User: What is the starting design, and how does it sit on its target?

Model: The target is a bacterial DUF4926 domain-containing protein, possibly just one domain of it.

Target sequence: MPEIGDIVEMTVDMPERNLRVGAKGTIVHCHSNNAYEVEFTNEEGETLDFMPLSPEQFIVVWRVETQEWVTVAEQAAAIVKNLPDNTAKEVLDFARFFIGKTSFSKLDAEDTEAASFGKTLG

The binder is a 65-residue minibinder with this starting sequence: MSERERRYQRRVDRRYDVMLDRYGDNPKVREILDEFNEIRGFFPPEIAYILGLVVAREILEILDQ

Computed backbone of the complex, before any changes:
Amino acid sequence: MPEIGDIVEMTVDMPERNLRVGAKGTIVHCHSNNAYEVEFTNEEGETLDFMPLSPEQFIVVWRVETQEWVTVAEQAAAIVKNLPDNTAKEVLDFARFFIGKTSFSKLDAEDTEAASFGKTLG
Amino acid sequence: MSERERRYQRRVDRRYDVMLDRYGDNPKVREILDEFNEIRGFFPPEIAYILGLVVAREILEILDQ
């Protein structure tokens, strides 16, 4: 559960506020309507805006409770958790395809290179 | 004033300006911001920055009522 002091990253664009996916901020208040007020800053730490966000509009990337960055795996899980079921399935299908493509590409390249090397020498 | 102190002074100034812009229509918030602005000069910039965070949270709590 997001807490005051957590660092969060936007997962939606808000062009009317000049904020984009990947923008980072700090939770400064938890509203009674399940919204979180986030203070966005530039790279110098100067405030750009305060904005209420719903839990579906961000992920937690650093936790005050642990004083640690959230792992990439946890961040990915957080993004998927807020997606509709059909979209979450698409992400999972893409991940399966990517893993298979990466593994087969490396294996195929090694097999092809080994076969070529054997033919050349042999 | 050191470069580090100048950075924190600018952070305090920027946060104050944004809070006034976003929340300053509320007279109770305006009073709190005025009080902060009067006392912030008695603190080193790094401490004024922390105080500014506490003030922002108080304002947001009031607005959530």

All structures and outcomes here are computed predictions, not measurements.

The binder's first helix lies against an acidic loop and neighboring strands. Its Arg10, Arg14, Arg15 and Arg22 form salt bridges with target Glu46, Glu39 and Asp49, while Val18, Met19 and Tyr23 gather around target Phe50. From the third helix, Arg57, Leu60, Glu61 and Asp64 meet the target strand running from Val28 to His31.

User: In the first trial, does changing the binder's Arg11 to Asn, Arg22 to Tyr, Leu60 to Lys and Glu61 to Val sacrifice binding strength?

Model: Yes, predicted strength falls sharply, and no reliable pose emerges. Arg22 loses the charge that pairs with target Asp49, and lysine puts a charge where Leu60 rests against target His29 and Glu37. Either could matter, but the changes cannot be separated.

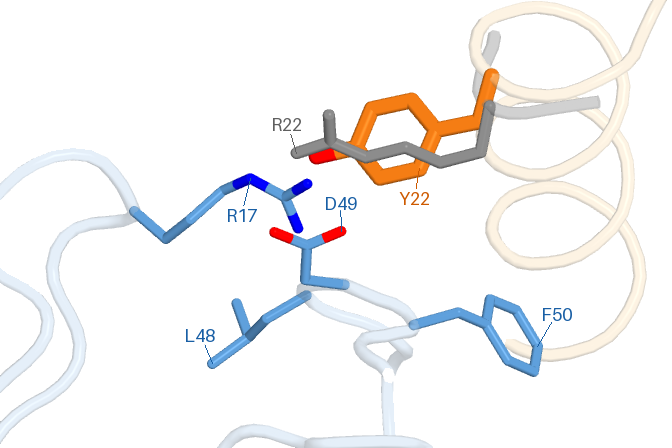
Arg22 to Tyr is overlaid on the earlier pose near target Arg17, Asp49 and Phe50, with the old side chain gray, the new one orange and target residues blue. Here and below, any dashes link polar atoms that lie close in one sampled model; the text goes by what most predictions agree on, which may be fewer bonds.

User: Does binding survive Arg11 to Lys, Lys28 to Glu, Ile32 to Val and Ile50 to Glu intact?

Model: Yes, and it is predicted to improve greatly. Lys11 stays positive and still lies against target Gly45 and Glu46, though arginine's hydrogen bond to the target Glu44 backbone is gone. The other positions make no lasting target contact before or after, so contacts do not explain the gain. This becomes the best design so far, and all four changes carry forward.

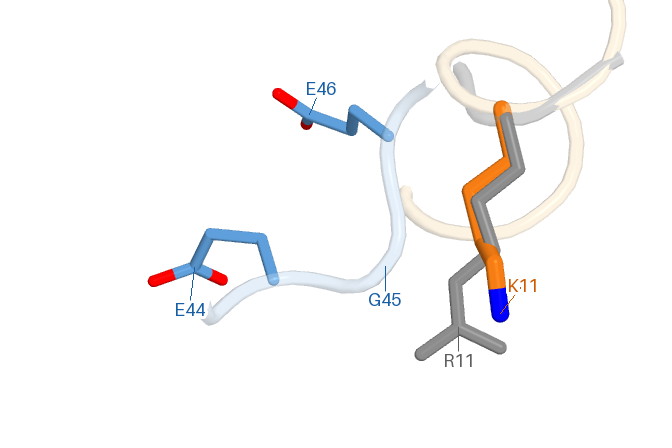
Arg11 to Lys is shown beside target Glu44, Gly45 and Glu46.

User: If we introduce Arg15 to Lys, Ala56 to Asn and Leu60 to Ser, should we expect the binder to improve?

Model: No, expect a steep decline, with the binder's placement uncertain. Lysine keeps the charge but may not reproduce Arg15's salt bridge to target Glu39. Ala56 now touches target Phe50 and Leu60 reaches target Val28, nonpolar surfaces that asparagine and serine probably suit poorly.

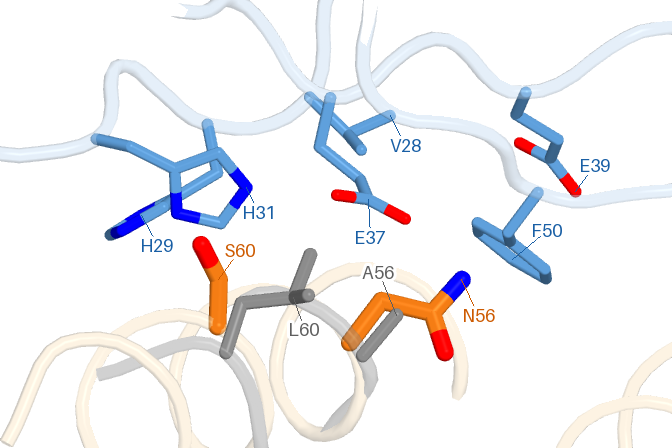
Leu60 to Ser and Ala56 to Asn are overlaid on the earlier pose near target Val28, His29, Glu37 and Phe50.

User: With Lys11 to Thr, Arg14 to Gln and Arg22 to Glu, does the binder become less sticky?

Model: Yes, it is predicted to be much less sticky and has no dependable pose. Positive charges disappear beside target Glu46, and a negative one replaces the partner of target Asp49, plausibly turning attraction into repulsion.

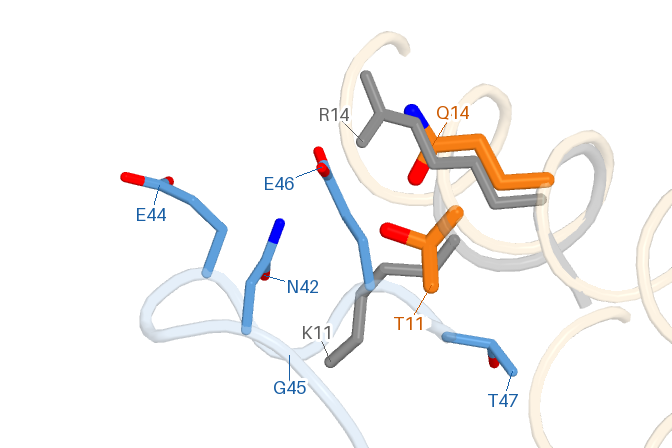
Arg14 to Gln and Lys11 to Thr are overlaid on the earlier pose near target Gly45, Glu46 and Thr47.

User: Compared with the best design so far, do Arg10 to Ala, Leu53 to Ile and Glu61 to Met improve binding?

Model: No, predicted binding declines greatly. Alanine gives up Arg10's salt bridge to target Glu46, Ile53 loses a faint contact with target Val28, and Met61 only grazes target His29, where glutamate packed. The salt bridge is a likely contributor, though its effect is not isolated.

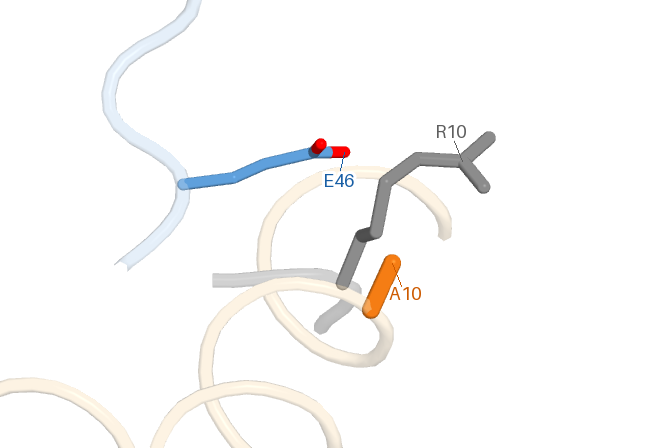
Arg10 to Ala is shown beside target Glu46.

User: Is the variant with Arg14 to Ser, Met19 to Phe, Arg22 to Tyr and Asp64 to Leu better, worse or tied?

Model: Far worse in prediction, with no settled pose. The arginines' salt bridges to target Glu46 and Asp49 cannot form, and leucine's side chain cannot copy Asp64's hydrogen bond to the target Ser32 backbone. A rigid ring may also fit target Phe50 less easily than flexible Met19.

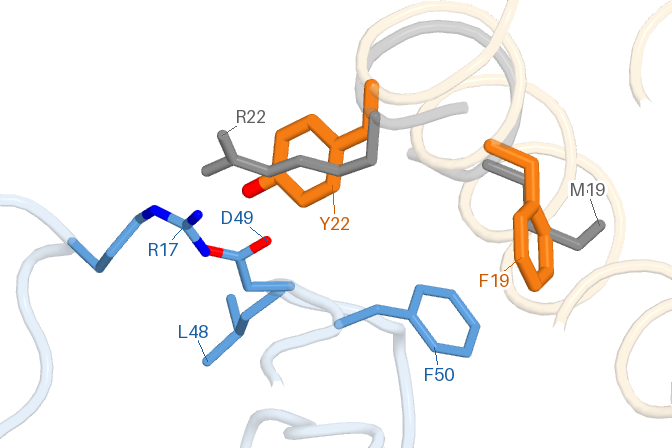
Arg22 to Tyr and Met19 to Phe are overlaid on the earlier pose near target Arg17, Asp49 and Phe50.

User: Do Lys11 to Tyr, Arg15 to His and Asp64 to Thr sacrifice binding strength?

Model: Yes, a great deal of predicted strength is lost, and the pose is unresolved. Tyrosine removes a positive charge beside the target's acidic loop. Histidine, shorter than arginine and mostly neutral, is probably a poor partner for target Glu39, while threonine may not reach target Ser32.

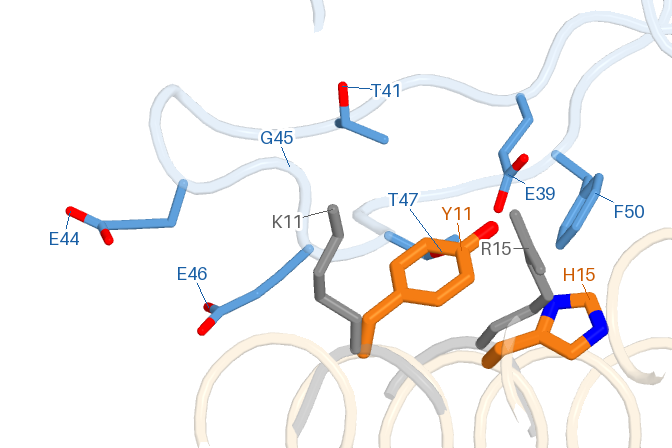
Lys11 to Tyr and Arg15 to His are overlaid on the earlier pose near target Glu39, Glu46 and Phe50.

User: Does binding survive Arg10 to Lys, Arg22 to Asp and Leu53 to Met intact?

Model: No, it is predicted to weaken severely, leaving no trustworthy pose. Lys10 keeps its charge and Leu53 is only marginally involved, so suspicion falls on Asp22. It could ease repulsion from target Arg17, but would face the like charge of target Asp49.

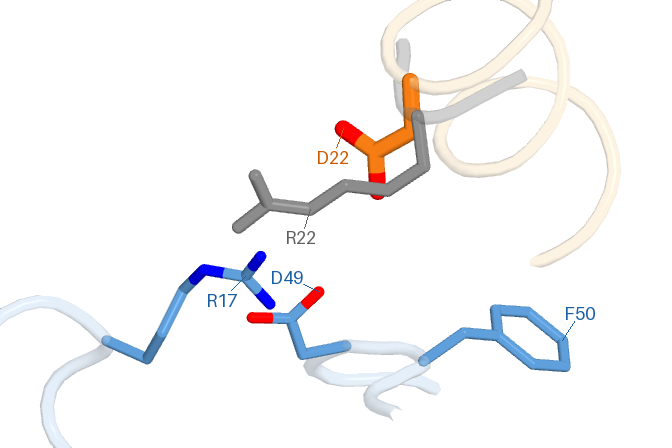
Arg22 to Asp is overlaid on the earlier pose near target Arg17, Asp49 and Phe50.

User: Should we expect improvement from Arg15 to Phe, Glu31 to Lys and Asp64 to Glu?

Model: No, expect a large decline and no clear placement. Phenylalanine might pack against target Phe50, as Arg15 does, but cannot pair with target Glu39. Binder position 31 lies away from the interface, and Glu64 lengthens a side chain already fitted against target His31 and Ser32.

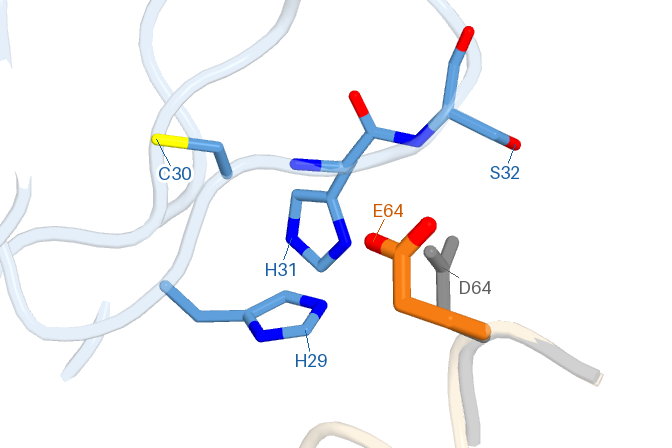
Asp64 to Glu is overlaid on the earlier pose near target His29, His31 and Ser32.

User: With Arg15 to Val, Val18 to Met, Arg57 to Glu and Asp64 to Leu, does the binder become less sticky?

Model: Yes, far less sticky by prediction, and it cannot be placed reliably. Val18 nestles against target Thr47 through Phe50, where longer methionine may crowd. The side chains that bond to target Glu39 and Ser32 also go. Arg57 is only a light contact in the best design so far.

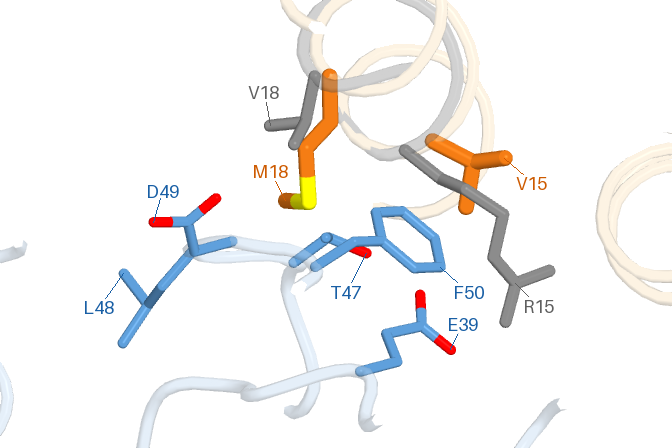
Val18 to Met and Arg15 to Val are overlaid on the earlier pose near target Glu39 and Thr47 through Phe50.

User: Against the best design so far, do Arg10 to Lys, Val18 to Asp and Asp64 to Tyr improve binding?

Model: No, predicted binding drops steeply, without a credible pose. Asp18 would put a negative charge in a closely packed spot beside target Asp49, which is probably costly. Tyrosine is also much bulkier than the aspartate lying against target His31.

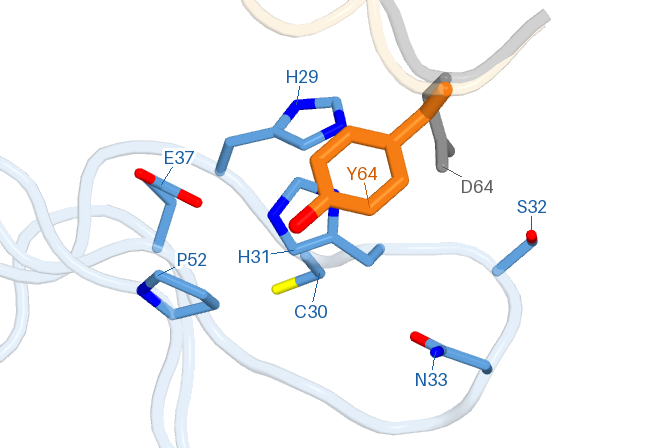
Asp64 to Tyr is overlaid on the earlier pose near target His29, His31 and Ser32.

User: Better, worse or tied: Lys11 to Arg, Arg15 to Met, Val18 to Phe and Asp64 to Glu?

Model: Much worse, as predicted, with the pose left uncertain. Arg11 simply restores the starting residue. More plausible causes are methionine's inability to form a salt bridge with target Glu39 and a large ring in the space valine fills beside target Phe50.

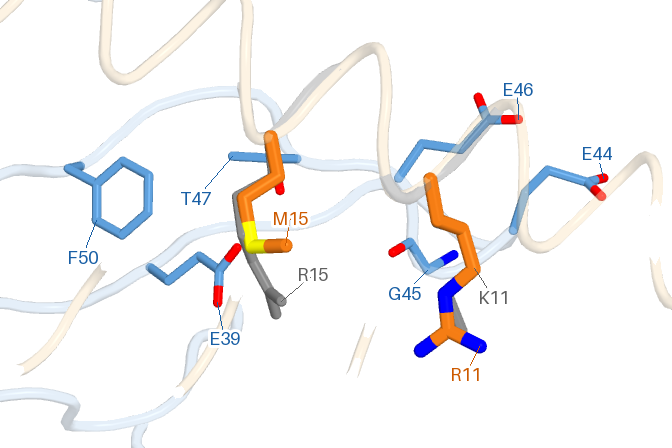
Lys11 to Arg and Arg15 to Met are overlaid on the earlier pose near target Glu39, Glu46 and Phe50.

User: Do Asp13 to Asn, Asn26 to Asp and Ala56 to Leu sacrifice binding strength?

Model: No, predicted strength plainly improves. Leu56 keeps alanine's contact with target Phe50 and also reaches target Val28, while Arg15 no longer packs against that phenylalanine. Binder positions 13 and 26 stay off the interface. Fuller hydrophobic packing is a reasonable explanation, though leucine is not tested alone. All three changes carry forward into the new best design so far.

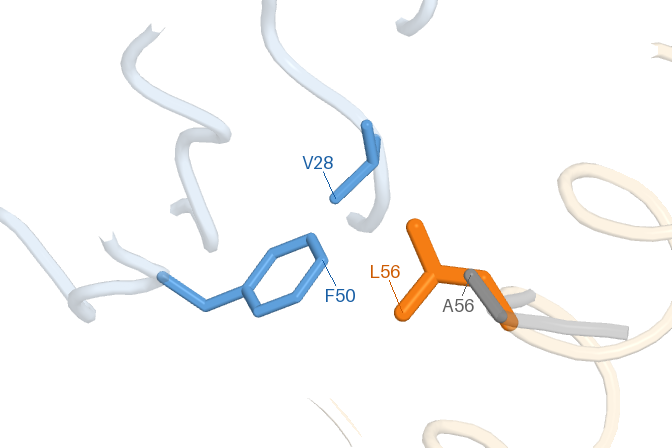
Ala56 to Leu is shown with target Val28 and Phe50.

User: Does binding survive Arg7 to Lys, Arg22 to Tyr, Arg57 to Trp and Glu61 to Tyr intact?

Model: No, it weakens greatly in the prediction. Tyr22 packs on target Phe50 but gives up the salt bridge to target Asp49. Trp57 gains packing on target Ile4 and a hydrogen bond to the target Val28 backbone, and Lys7 brushes target Glu44. However, Tyr61 leaves target His29, and Asp64 stops packing on target His31. The new contacts apparently cannot make up for those lost.

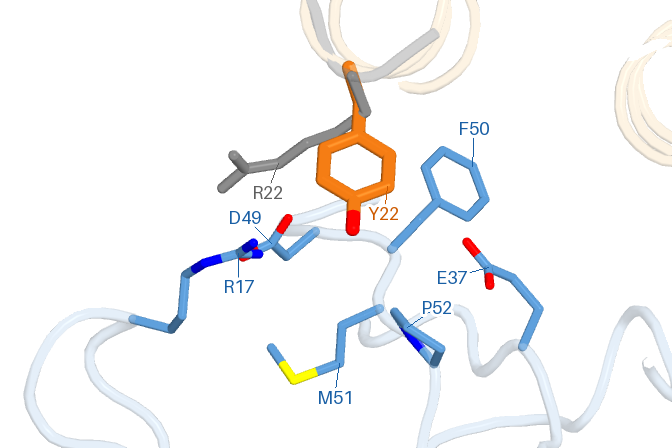
Arg22 to Tyr is shown with target Arg17, Asp49 and Phe50.

User: If we introduce Arg10 to Val, Arg14 to Gln and Asp64 to Glu, should we expect improvement?

Model: No, expect a clear decline. Val10 touches target Glu46 but cannot form arginine's salt bridge, and Lys11 loses its packing there. Gln14 adds a hydrogen bond to the target Thr47 backbone, while Glu64 trades a hydrogen bond to target His31 for ones to His29 and Ser32. Neutral contacts seem a poor substitute for positive charge around target Glu46.

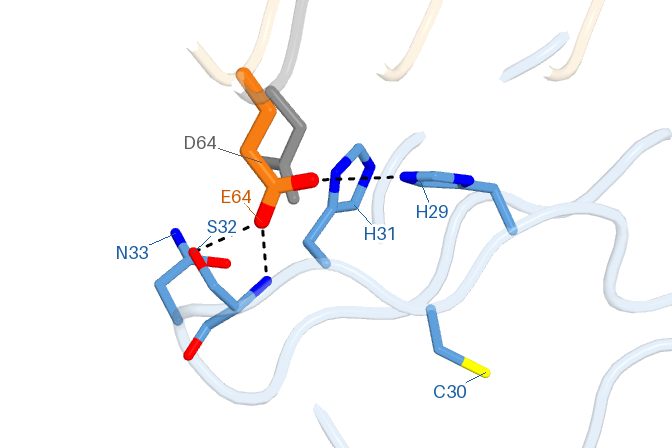
Asp64 to Glu is shown with target His29, His31 and Ser32.

User: With Lys11 to Glu, Tyr23 to Asp and Arg57 to Met, does the binder become less sticky?

Model: Yes, predicted stickiness falls sharply, and no firm pose remains. Tyr23 hydrogen-bonds to target Glu37 and rests its ring on target Phe50. Aspartate would lose that packing and probably repel the glutamate, much as Glu11 would repel target Glu46. Met57 replaces only glancing contacts.

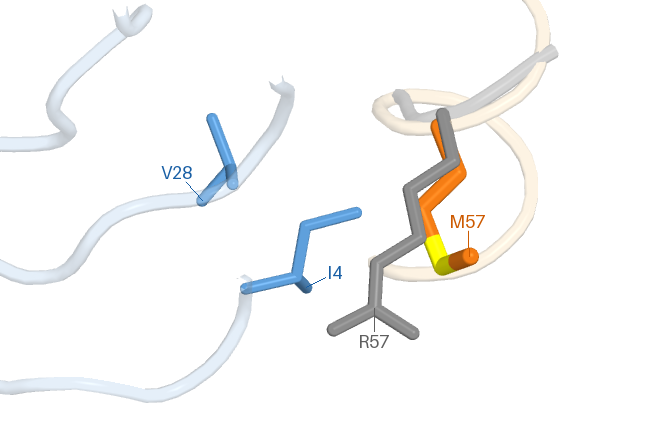
Arg57 to Met is overlaid on the earlier pose near target Ile4 and Val28.

User: Compared with the best design so far, do Tyr49 to Leu, Leu56 to Ala and Asp64 to Glu improve binding?

Model: No, predicted binding plainly declines. Ala56 keeps target Phe50 but loses target Val28, although Leu53 now packs on that valine and Arg15 returns to the phenylalanine. Leu49 loses a faint contact with target Gly45, and Glu64 still bonds to target His31 and Ser32. This fits a benefit from Leu56 without isolating it.

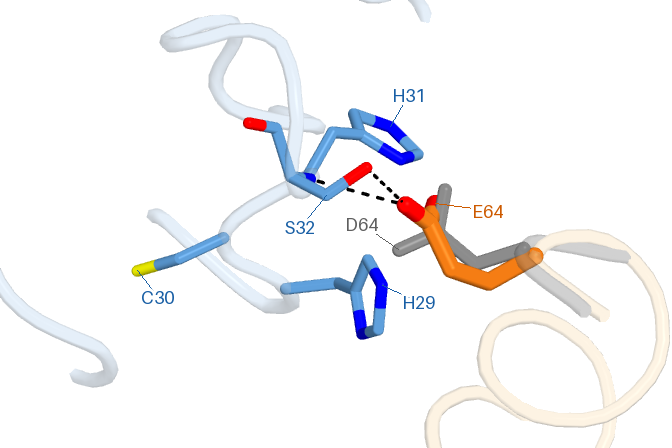
Asp64 to Glu is shown beside target His29 through Ser32.

User: Is the variant with Arg7 to Phe, Met19 to Lys, Leu56 to Met and Asp64 to Glu better, worse or tied?

Model: Far worse by prediction, with no convincing pose. Met19 and Leu56 both cover target Phe50, and lysine would bring a charge into that nonpolar cluster. Arg7 has no stable target contact, and Glu64 keeps its bonds in other variants, so disturbed packing seems the likelier cause.

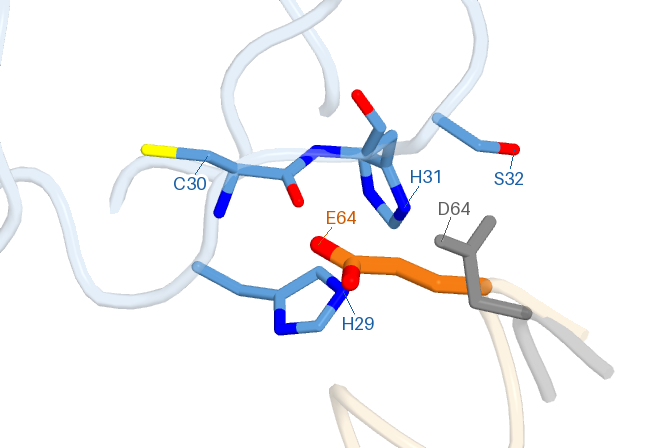
Asp64 to Glu is overlaid on the earlier pose beside target His29 through Ser32.

User: Which design is best overall?

Model: The one combining Arg11 to Lys, Asp13 to Asn, Asn26 to Asp, Lys28 to Glu, Ile32 to Val, Ile50 to Glu and Ala56 to Leu. It is predicted to bind far better than the start, with a confidently modelled interface.

Final sequence: MSERERRYQRKVNRRYDVMLDRYGDDPEVREVLDEFNEIRGFFPPEIAYELGLVVLREILEILDQ

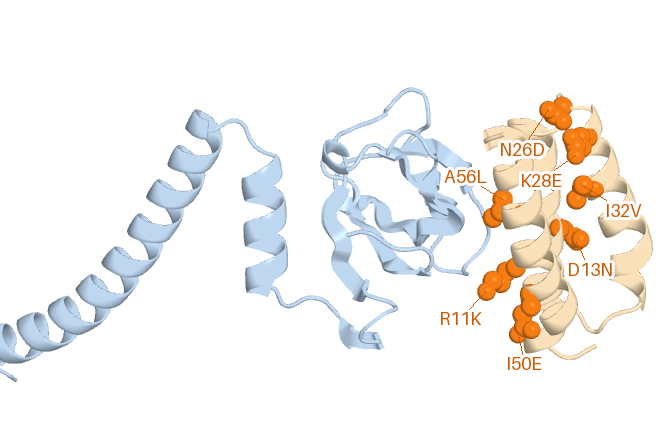
The final complex shows the target in pale blue and the binder in pale orange, with side chains that differ from the start as orange spheres.

User: What does this target want from a binder?

Model: The predictions favor positive side chains along the first helix: Arg10, Lys11 and Arg14 around target Glu46, Arg15 at target Glu39, and Arg22 at target Asp49, despite target Arg17 nearby.

They also favor a nonpolar cluster on target Phe50, made of compact Val18, flexible Met19, Tyr23 with its hydrogen bond to target Glu37, and Leu56 extending to target Val28. Leu60 packs on target His29 and Glu37, and Asp64 hydrogen-bonds to target His31 and Ser32.

Since every trial combines changes, these preferences are inferences. They argue against removing or reversing the positive charges, putting charge into the nonpolar cluster, enlarging Val18, or trading salt bridges for extra neutral contacts.